The target is the bacterial ribonuclease VapC.

Target sequence: MAYLDTSVLGSYYCPETLSAAVNRALAALPAPAISPLVDVEFCSLLALKVRQRELTRAAAQKALAQFRQHLSDGYYQSLEIGAREYDIARTWLAGFNTPLRTLDALHLACAHAHGRTLWTTDKPLAQAAHALGVNHRLLKV

Starting nanobody, numbered sequentially along the chain: QVQLQESGGGLVQAGGSLRLSCAVSGITFSNYNMYWYRQAPGKQRELVAIINIADLIYYADSAKGRFTISRDNTKNTVYLQMDNLKPEDTAVYYCNASFGRRGYWGQGTQVTVSS

Predicted starting complex, target first:
Amino acid sequence: MAYLDTSVLGSYYCPETLSAAVNRALAALPAPAISPLVDVEFCSLLALKVRQRELTRAAAQKALAQFRQHLSDGYYQSLEIGAREYDIARTWLAGFNTPLRTLDALHLACAHAHGRTLWTTDKPLAQAAHALGVNHRLLKV
Amino acid sequence: QVQLQESGGGLVQAGGSLRLSCAVSGITFSNYNMYWYRQAPGKQRELVAIINIADLIYYADSAKGRFTISRDNTKNTVYLQMDNLKPEDTAVYYCNASFGRRGYWGQGTQVTVSS
């Protein structure tokens, strides 16, 4: 059972080198989980691509619509980030021995607290998960 | 039933061109991301190109500058125009349609590039 960080959604909905590997992995997965943080971050990713002229506004709207349709169809399970997840993330960061930033620590804490394997395309995040003993999968070519 | 049928393969001399088509039925085509893959004998299936519902396109390094993916939602068809073909492009070419949790595959079309 997997929790997907935003990097996985980015590769799935915005074609790039890792998209085929992400597509194969997700096709085999019965019930991927995300959080409201992933929802917000995906919107931010699309906004950035529009500002940088990598996407037109219309193309970004279509990508967002596809994601929203998958949410409405029940493709994703939504997991909460509450006080427990914030406490876990705070404790990891306060150890001062990882390169984690706030949002990545919250993804890891959400996956860990809910007993999910974190799926990511981000090598630094996967390395931090390994060091913290958090179940993870790095999606790569 | 969902059907993906590739066509347009064949034997071609190096430097030549082919246009592959993949006709899709049994789904709302405009909602599906479309992929071309290929598999050479003894090798793993590899990605060639992607076109999503937002018309965003990605090419594998082996395809950049020589291949062009396109889609026509009025004909429920995705195309792969292959130019300047090389013997290394010899493979079975497959189309794939993806929406949500499930993907659908065609049966493949053989492309053979002779030197």
């Amino acid at each position: 059972m997997a929790y997907l960080d935003t990097s996985v959604l980015g590769s799935y909905y915005c074609p790039e080198t890792l998209s085929a590997a992400v597509n194969r992995a997700l096709a085999a997965l019965p019930a991927p989980a995300i959080s409201p943080l992933v929802d917000v971050e995906f919107c931010s990713l699309l906004a950035l691509k529009v500002r940088q002229r990598e996407l037109t506004r219309a193309a970004a709207q279509k990508a967002l619509a596809q994601f929203r349709q998958h949410l409405s169809d029940g493709y994703y399970q939504s997991l909460e980030i509450g006080a427990r997840e914030y406490d876990i993330a705070r404790t990891w960061l306060a150890g001062f021995n990882t390169p984690l930033r706030t949002l990545d620590a919250l993804h890891l804490a959400c996956a860990h607290a809910h007993g999910r394997t974190l799926w990511t395309t981000d090598k630094p995040l996967a390395q931090a998960a390994h060091a913290l003993g958090v179940n993870h999968r790095l999606l790569k070519v | 039933q969902v059907q993906l049928q590739e066509s347009g393969g064949g034997l071609v001399q190096a430097g030549g061109s082919l246009r592959l088509s993949c006709a899709v039925s049994g789904i709302t085509f405009s909602n599906y991301n479309m992929y071309w893959y290929r598999q050479a004998p003894g090798k793993q299936r590899e990605l060639v190109a992607i076109i999503n519902i937002a018309d965003l396109i990605y090419y594998a390094d082996s395809a950049k500058g020589r291949f062009t993916i396109s889609r026509d939602n009025t004909k429920n068809t995705v195309y792969l125009q292959m130019d300047n073909l090389k013997p290394e492009d010899t493979a079975v070419y497959y189309c794939n349609a993806s929406f949500g949790r499930r993907g659908y595959w065609g049966q493949g079309t053989q492309v053979t590039v002779s030197s």

All structures here are predicted, and every change in binding is a computational model's assessment of them rather than a measurement.

## Mutant 1: N33S+F99Q

N33S+F99Q ranks lower than the starting nanobody, which remains the working design. Originally, N33 in CDR1 hydrogen-bonds to target Q66, and F99 in CDR3 rests against target Q69 and H70. The mutant cannot be placed reliably on the target, so its contacts are unknown, and neither mutation can be singled out.

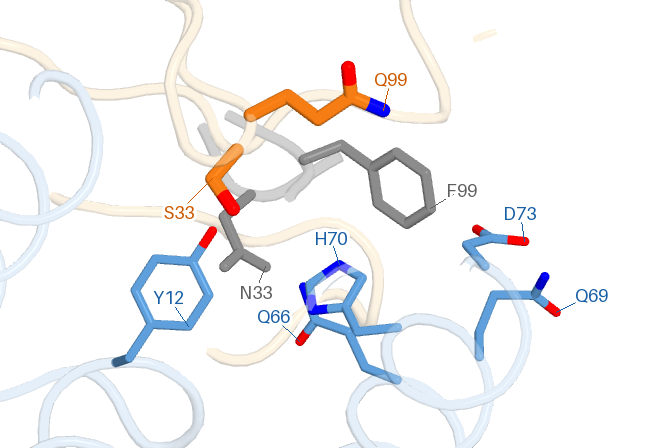
N33S+F99Q near target Y12, Q66, Q69 and H70, with old side chains gray, new ones orange and target residues blue. These views use one predicted model apiece and draw its polar contacts as dashes; the text goes by what most predictions agree on, which may be fewer bonds.

## Mutant 2: A54L

With A54L in CDR2, computed binding goes down. The alanine sits against target A59 and K62, whereas the leucine mutant has no dependable bound structure. Leucine's shape may fit poorly against this helix.

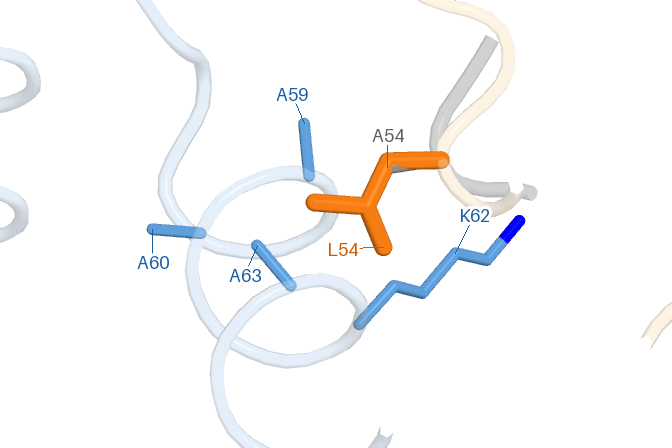
A54L, laid onto the working design's pose, beside target A59, K62 and A63.

## Mutant 3: G100I+R102A

G100I+R102A in CDR3 is predicted to bind much more tightly and becomes the working design. Binder G100 offers only backbone hydrogen bonds, to target Y12 and H70; isoleucine instead nestles among target Y12, P32, H70 and Y76. Binder R102 has no stable partner, while A102 forms a main-chain hydrogen bond with target A27, and its neighbour R101 gains one with target L26. Filling a largely aromatic pocket and pairing the backbones plausibly outweigh a few contacts lost elsewhere, though each mutation's share is unknown.

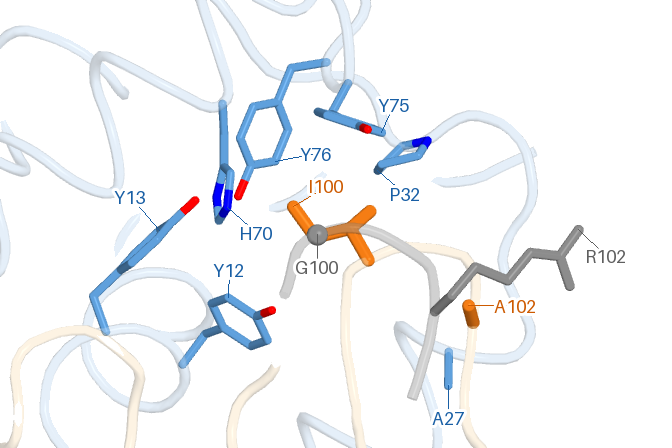
G100I+R102A with target Y12, A27, P32, H70 and Y76.

## Mutant 4: G103K

G103K is expected to hurt considerably. The CDR3 glycine only grazes target A27. Lysine lies against that residue, but the backbone bonds from binder R101 and A102 to target L26 and A27 disappear, and binder I100 leaves target P32. The added side chain seems to push the loop out of position.

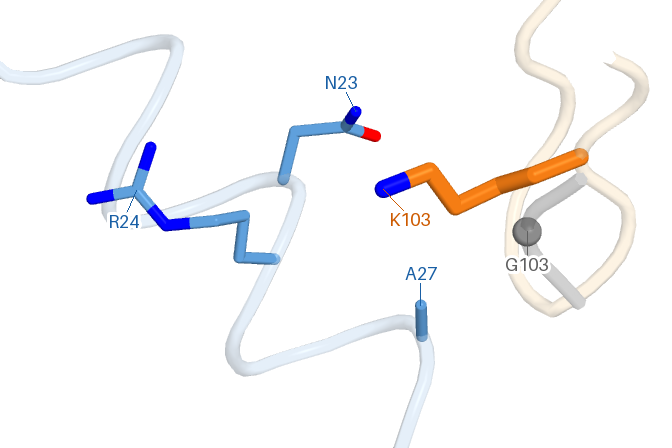
G103K beside target N23, R24 and A27.

## Mutant 5: A54W+R101M

Computed binding falls sharply with A54W+R101M. Tryptophan keeps alanine's contact with target K62 and adds a hydrogen bond to its backbone. Methionine touches target P30, P32 and Y75, but the bonds that R101 makes to the backbone of target L26 and P30 are gone. Binder N52 also loses its bond to target Y13. These polar losses may explain the fall, which cannot be assigned to either mutation alone.

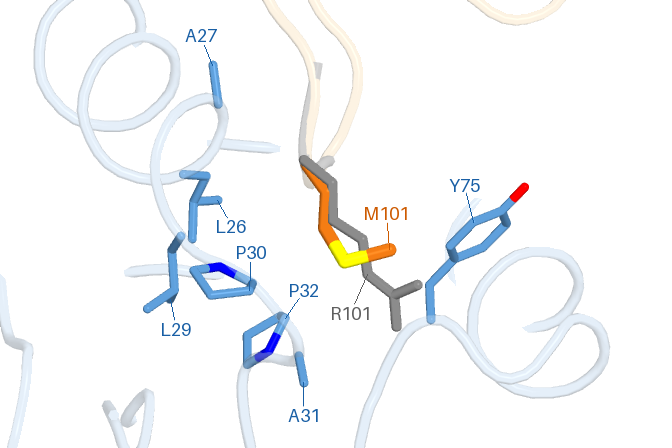
R101M among target L26, P30, P32 and Y75.

## Mutant 6: I100L

I100L is predicted to bind more weakly. Leucine retains target Y12, H70 and Y76, trades P32 for Y75, and bonds through its backbone to Y12 and A27. Meanwhile, binder R101 loses its main-chain bond to target L26. This mix of gains and losses does not clearly explain the result, though isoleucine's branching near the backbone may suit the loop better.

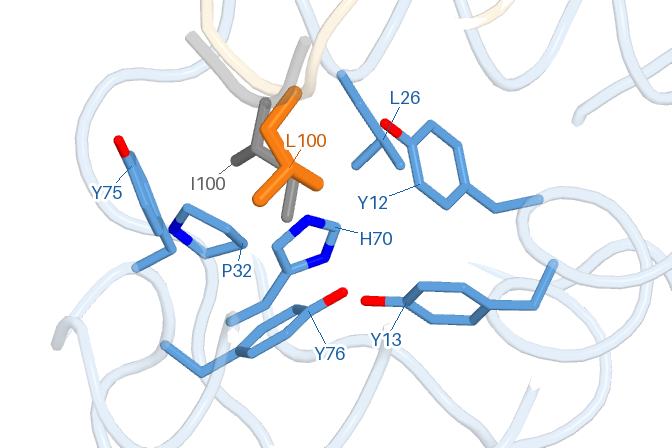
I100L with target Y12, P32, H70, Y75 and Y76.

## Mutant 7: R101G

R101G ranks higher and is carried forward. Glycine preserves the main-chain bond to target L26 while giving up arginine's hydrogen bond to P30 and its contacts with P30 and Y75. Binder I100 also moves off target H70. Fewer contacts do not account for a gain; perhaps glycine relaxes the loop or avoids the cost of immobilizing a long, charged side chain.

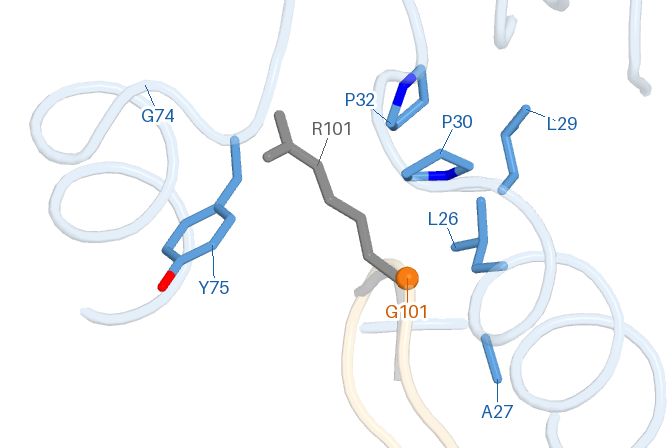
R101G near target L26, P30 and Y75.

## Mutant 8: Y35R+I50L

Y35R+I50L ranks far lower than the working design. Before mutation, Y35 in CDR1 leans on and hydrogen-bonds to target N23, and I50 in CDR2 meets target P15. No trustworthy complex emerges afterwards, so disruption at either site could be responsible.

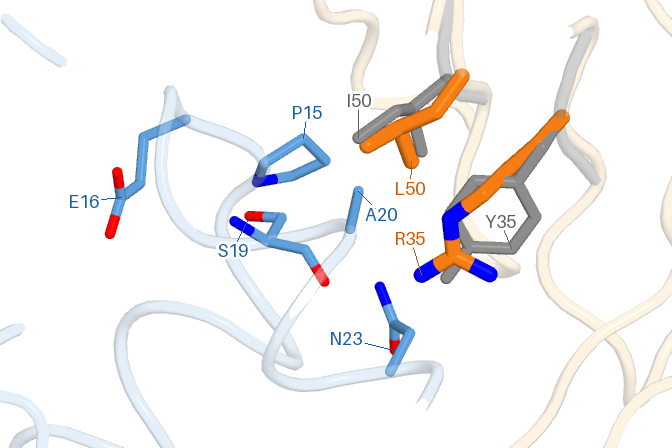
Y35R+I50L, laid onto the working design's pose, near target P15, S19 and N23.

## Mutant 9: N33I

N33I leaves computed binding essentially unchanged and is not kept. In the working design, this asparagine hydrogen-bonds to target N23; isoleucine contacts the ring of target Y12 instead. The polar and nonpolar interactions appear to be of similar worth.

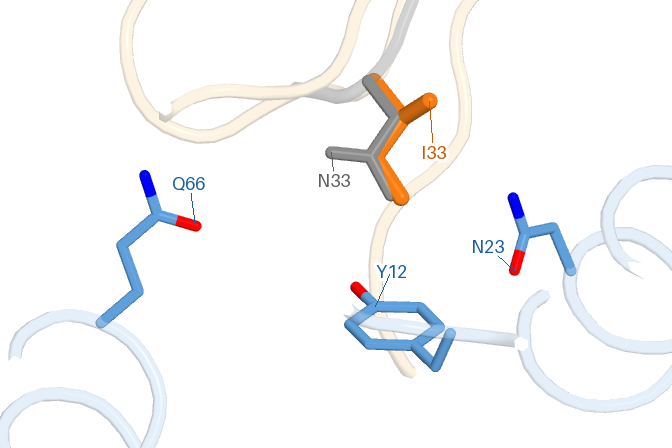
N33I with target Y12, N23 and Q66.

## Mutant 10: L56P+G101Y

For L56P+G101Y, much weaker binding is predicted. L56 in CDR2 normally touches target P15, L55 and A59, and binder G101 pairs with the backbone of target L26. The mutant's placement is too uncertain to assign contacts. Proline could distort CDR2, or tyrosine could crowd CDR3, but the two effects are not separated.

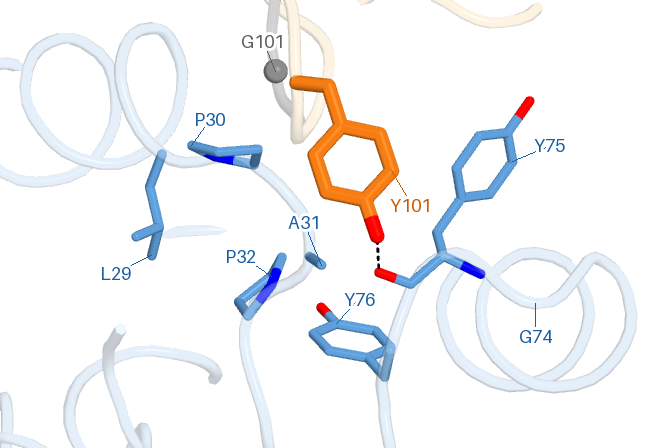
G101Y near target L29, P30, P32 and Y75.

## Mutant 11: I50T

I50T is expected to hurt. Both side chains reach target P15. Elsewhere, binder S98 loses a hydrogen bond to the backbone of target N23, while binder I100 gains interactions with target Y12 and H70. The contacts are inconclusive, but the smaller, polar threonine probably covers the proline ring less well.

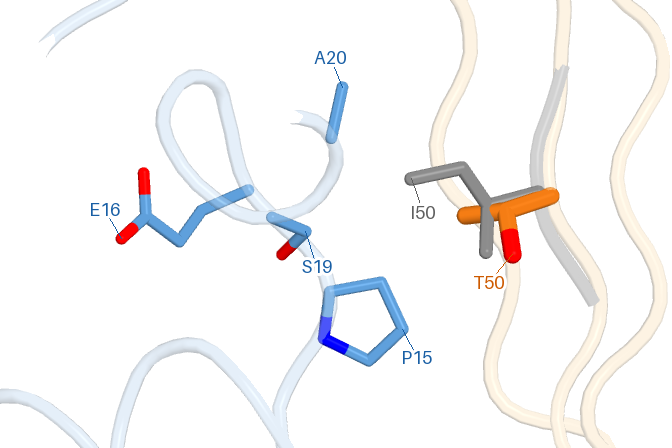
I50T beside target P15, E16, S19 and A20.

## Mutant 12: A54I+F99K

Computed binding goes up with A54I+F99K, and both mutations enter the working design. Where alanine meets only target K62, isoleucine extends along the helix to A63 and Q66. Lysine gives up phenylalanine's contact with target H70 but stays against Y75 and adds a hydrogen bond to it. Binder I100 gains contacts with target L26 and Y75 and a backbone bond to Y12, although binder L56 and S98 lose interactions. Either mutation may drive the gain; given A54L, bulk alone at position 54 is an unlikely explanation.

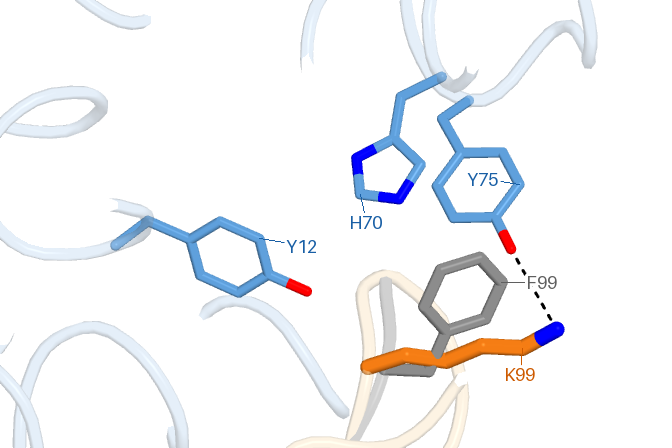
F99K with target Y12, H70 and Y75.

## Mutant 13: N33S+Y58R

N33S+Y58R is predicted to bind far more weakly. Binder N33 now only brushes the target, and serine finds no lasting partner. Y58 in CDR2 lies across target P15, E16 and T17 and hydrogen-bonds to T17. Arginine bonds to the backbone of P15 and E16 but shifts its packing toward L18, while binder N52 and L56 both come off target P15. Uncovering that proline is a plausible cause, although N33S may contribute.

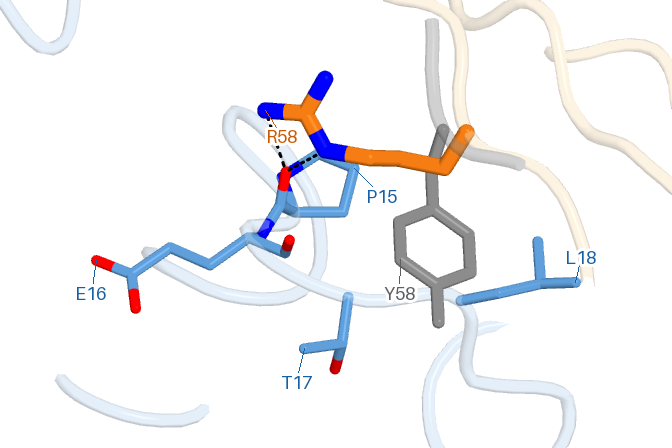
Y58R along target P15, E16, T17 and L18.

## Mutant 14: Y35M+Y58D

Y35M+Y58D sends computed binding steeply down. Methionine loses the hold that Y35 has on target N23. Aspartate touches only target L18, abandoning the stretch from P15 to T17, and binder N52 again leaves P15. New contacts elsewhere, including a bond from binder N33 to target N23, apparently cannot replace the pair of tyrosines. A negative charge near target E16 may add to the cost.

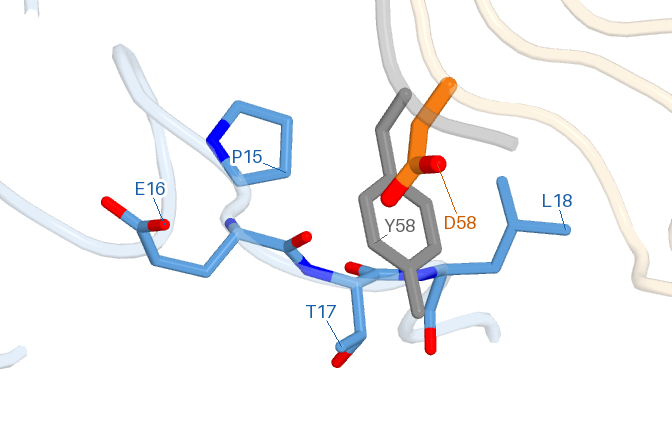
Y58D along target P15, E16, T17 and L18.

## Mutant 15: I100F

I100F ranks much lower. Phenylalanine still reaches target Y12, L26, Y75 and Y76, but lacks isoleucine's contact with P32 and its backbone bond to Y12. Binder K99 also stops resting against target Y75. The rigid ring is probably too large to seat without shifting the loop.

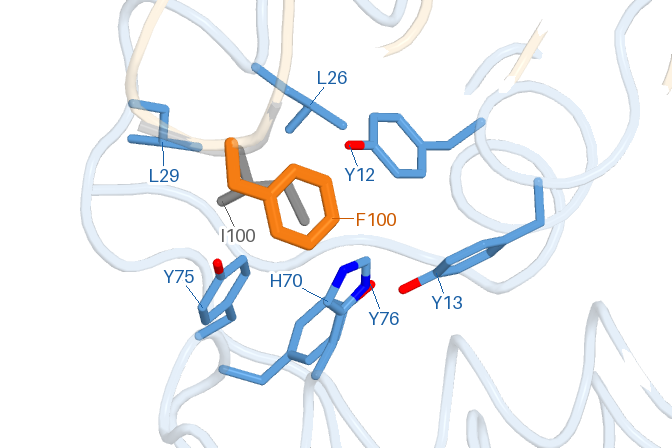
I100F among target Y12, L26, Y75 and Y76.

## Final design and predicted preferences

The best design overall carries A54I+F99K+G100I+R101G+R102A. It ranks far higher than the starting nanobody, and its interface is predicted with confidence.

Final sequence: QVQLQESGGGLVQAGGSLRLSCAVSGITFSNYNMYWYRQAPGKQRELVAIINIIDLIYYADSAKGRFTISRDNTKNTVYLQMDNLKPEDTAVYYCNASKIGAGYWGQGTQVTVSS

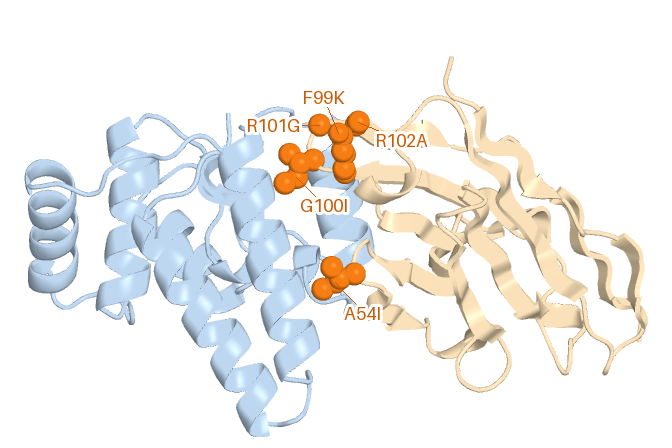
The whole final complex, with the target pale blue, the binder pale orange and side chains that differ from the start as orange spheres.

In CDR3, the predictions favor isoleucine at position 100, over leucine or phenylalanine, to fill the pocket of target Y12, L26, P32, Y75 and Y76. Small residues follow it, with G101 and A102 bonding to the backbone of target L26, L29 and A27. Binder K99 against target Y75 and I54 against target K62, A63 and Q66 are supported only as a pair.

Around target P15, the predictions favor nonpolar and aromatic cover from binder I50, L56 and Y58, with N52 bonding to the backbone of target Y13. Binder Y35 and framework Y37 supply hydrogen bonds to target N23 and R24, while position 33 accepts asparagine or isoleucine.

The predictions argue against threonine at 50, leucine at 54 and especially lysine at 103. Replacing Y35, L56 or Y58, or putting methionine or tyrosine at 101, also looks unfavorable, though that evidence comes only from double mutants.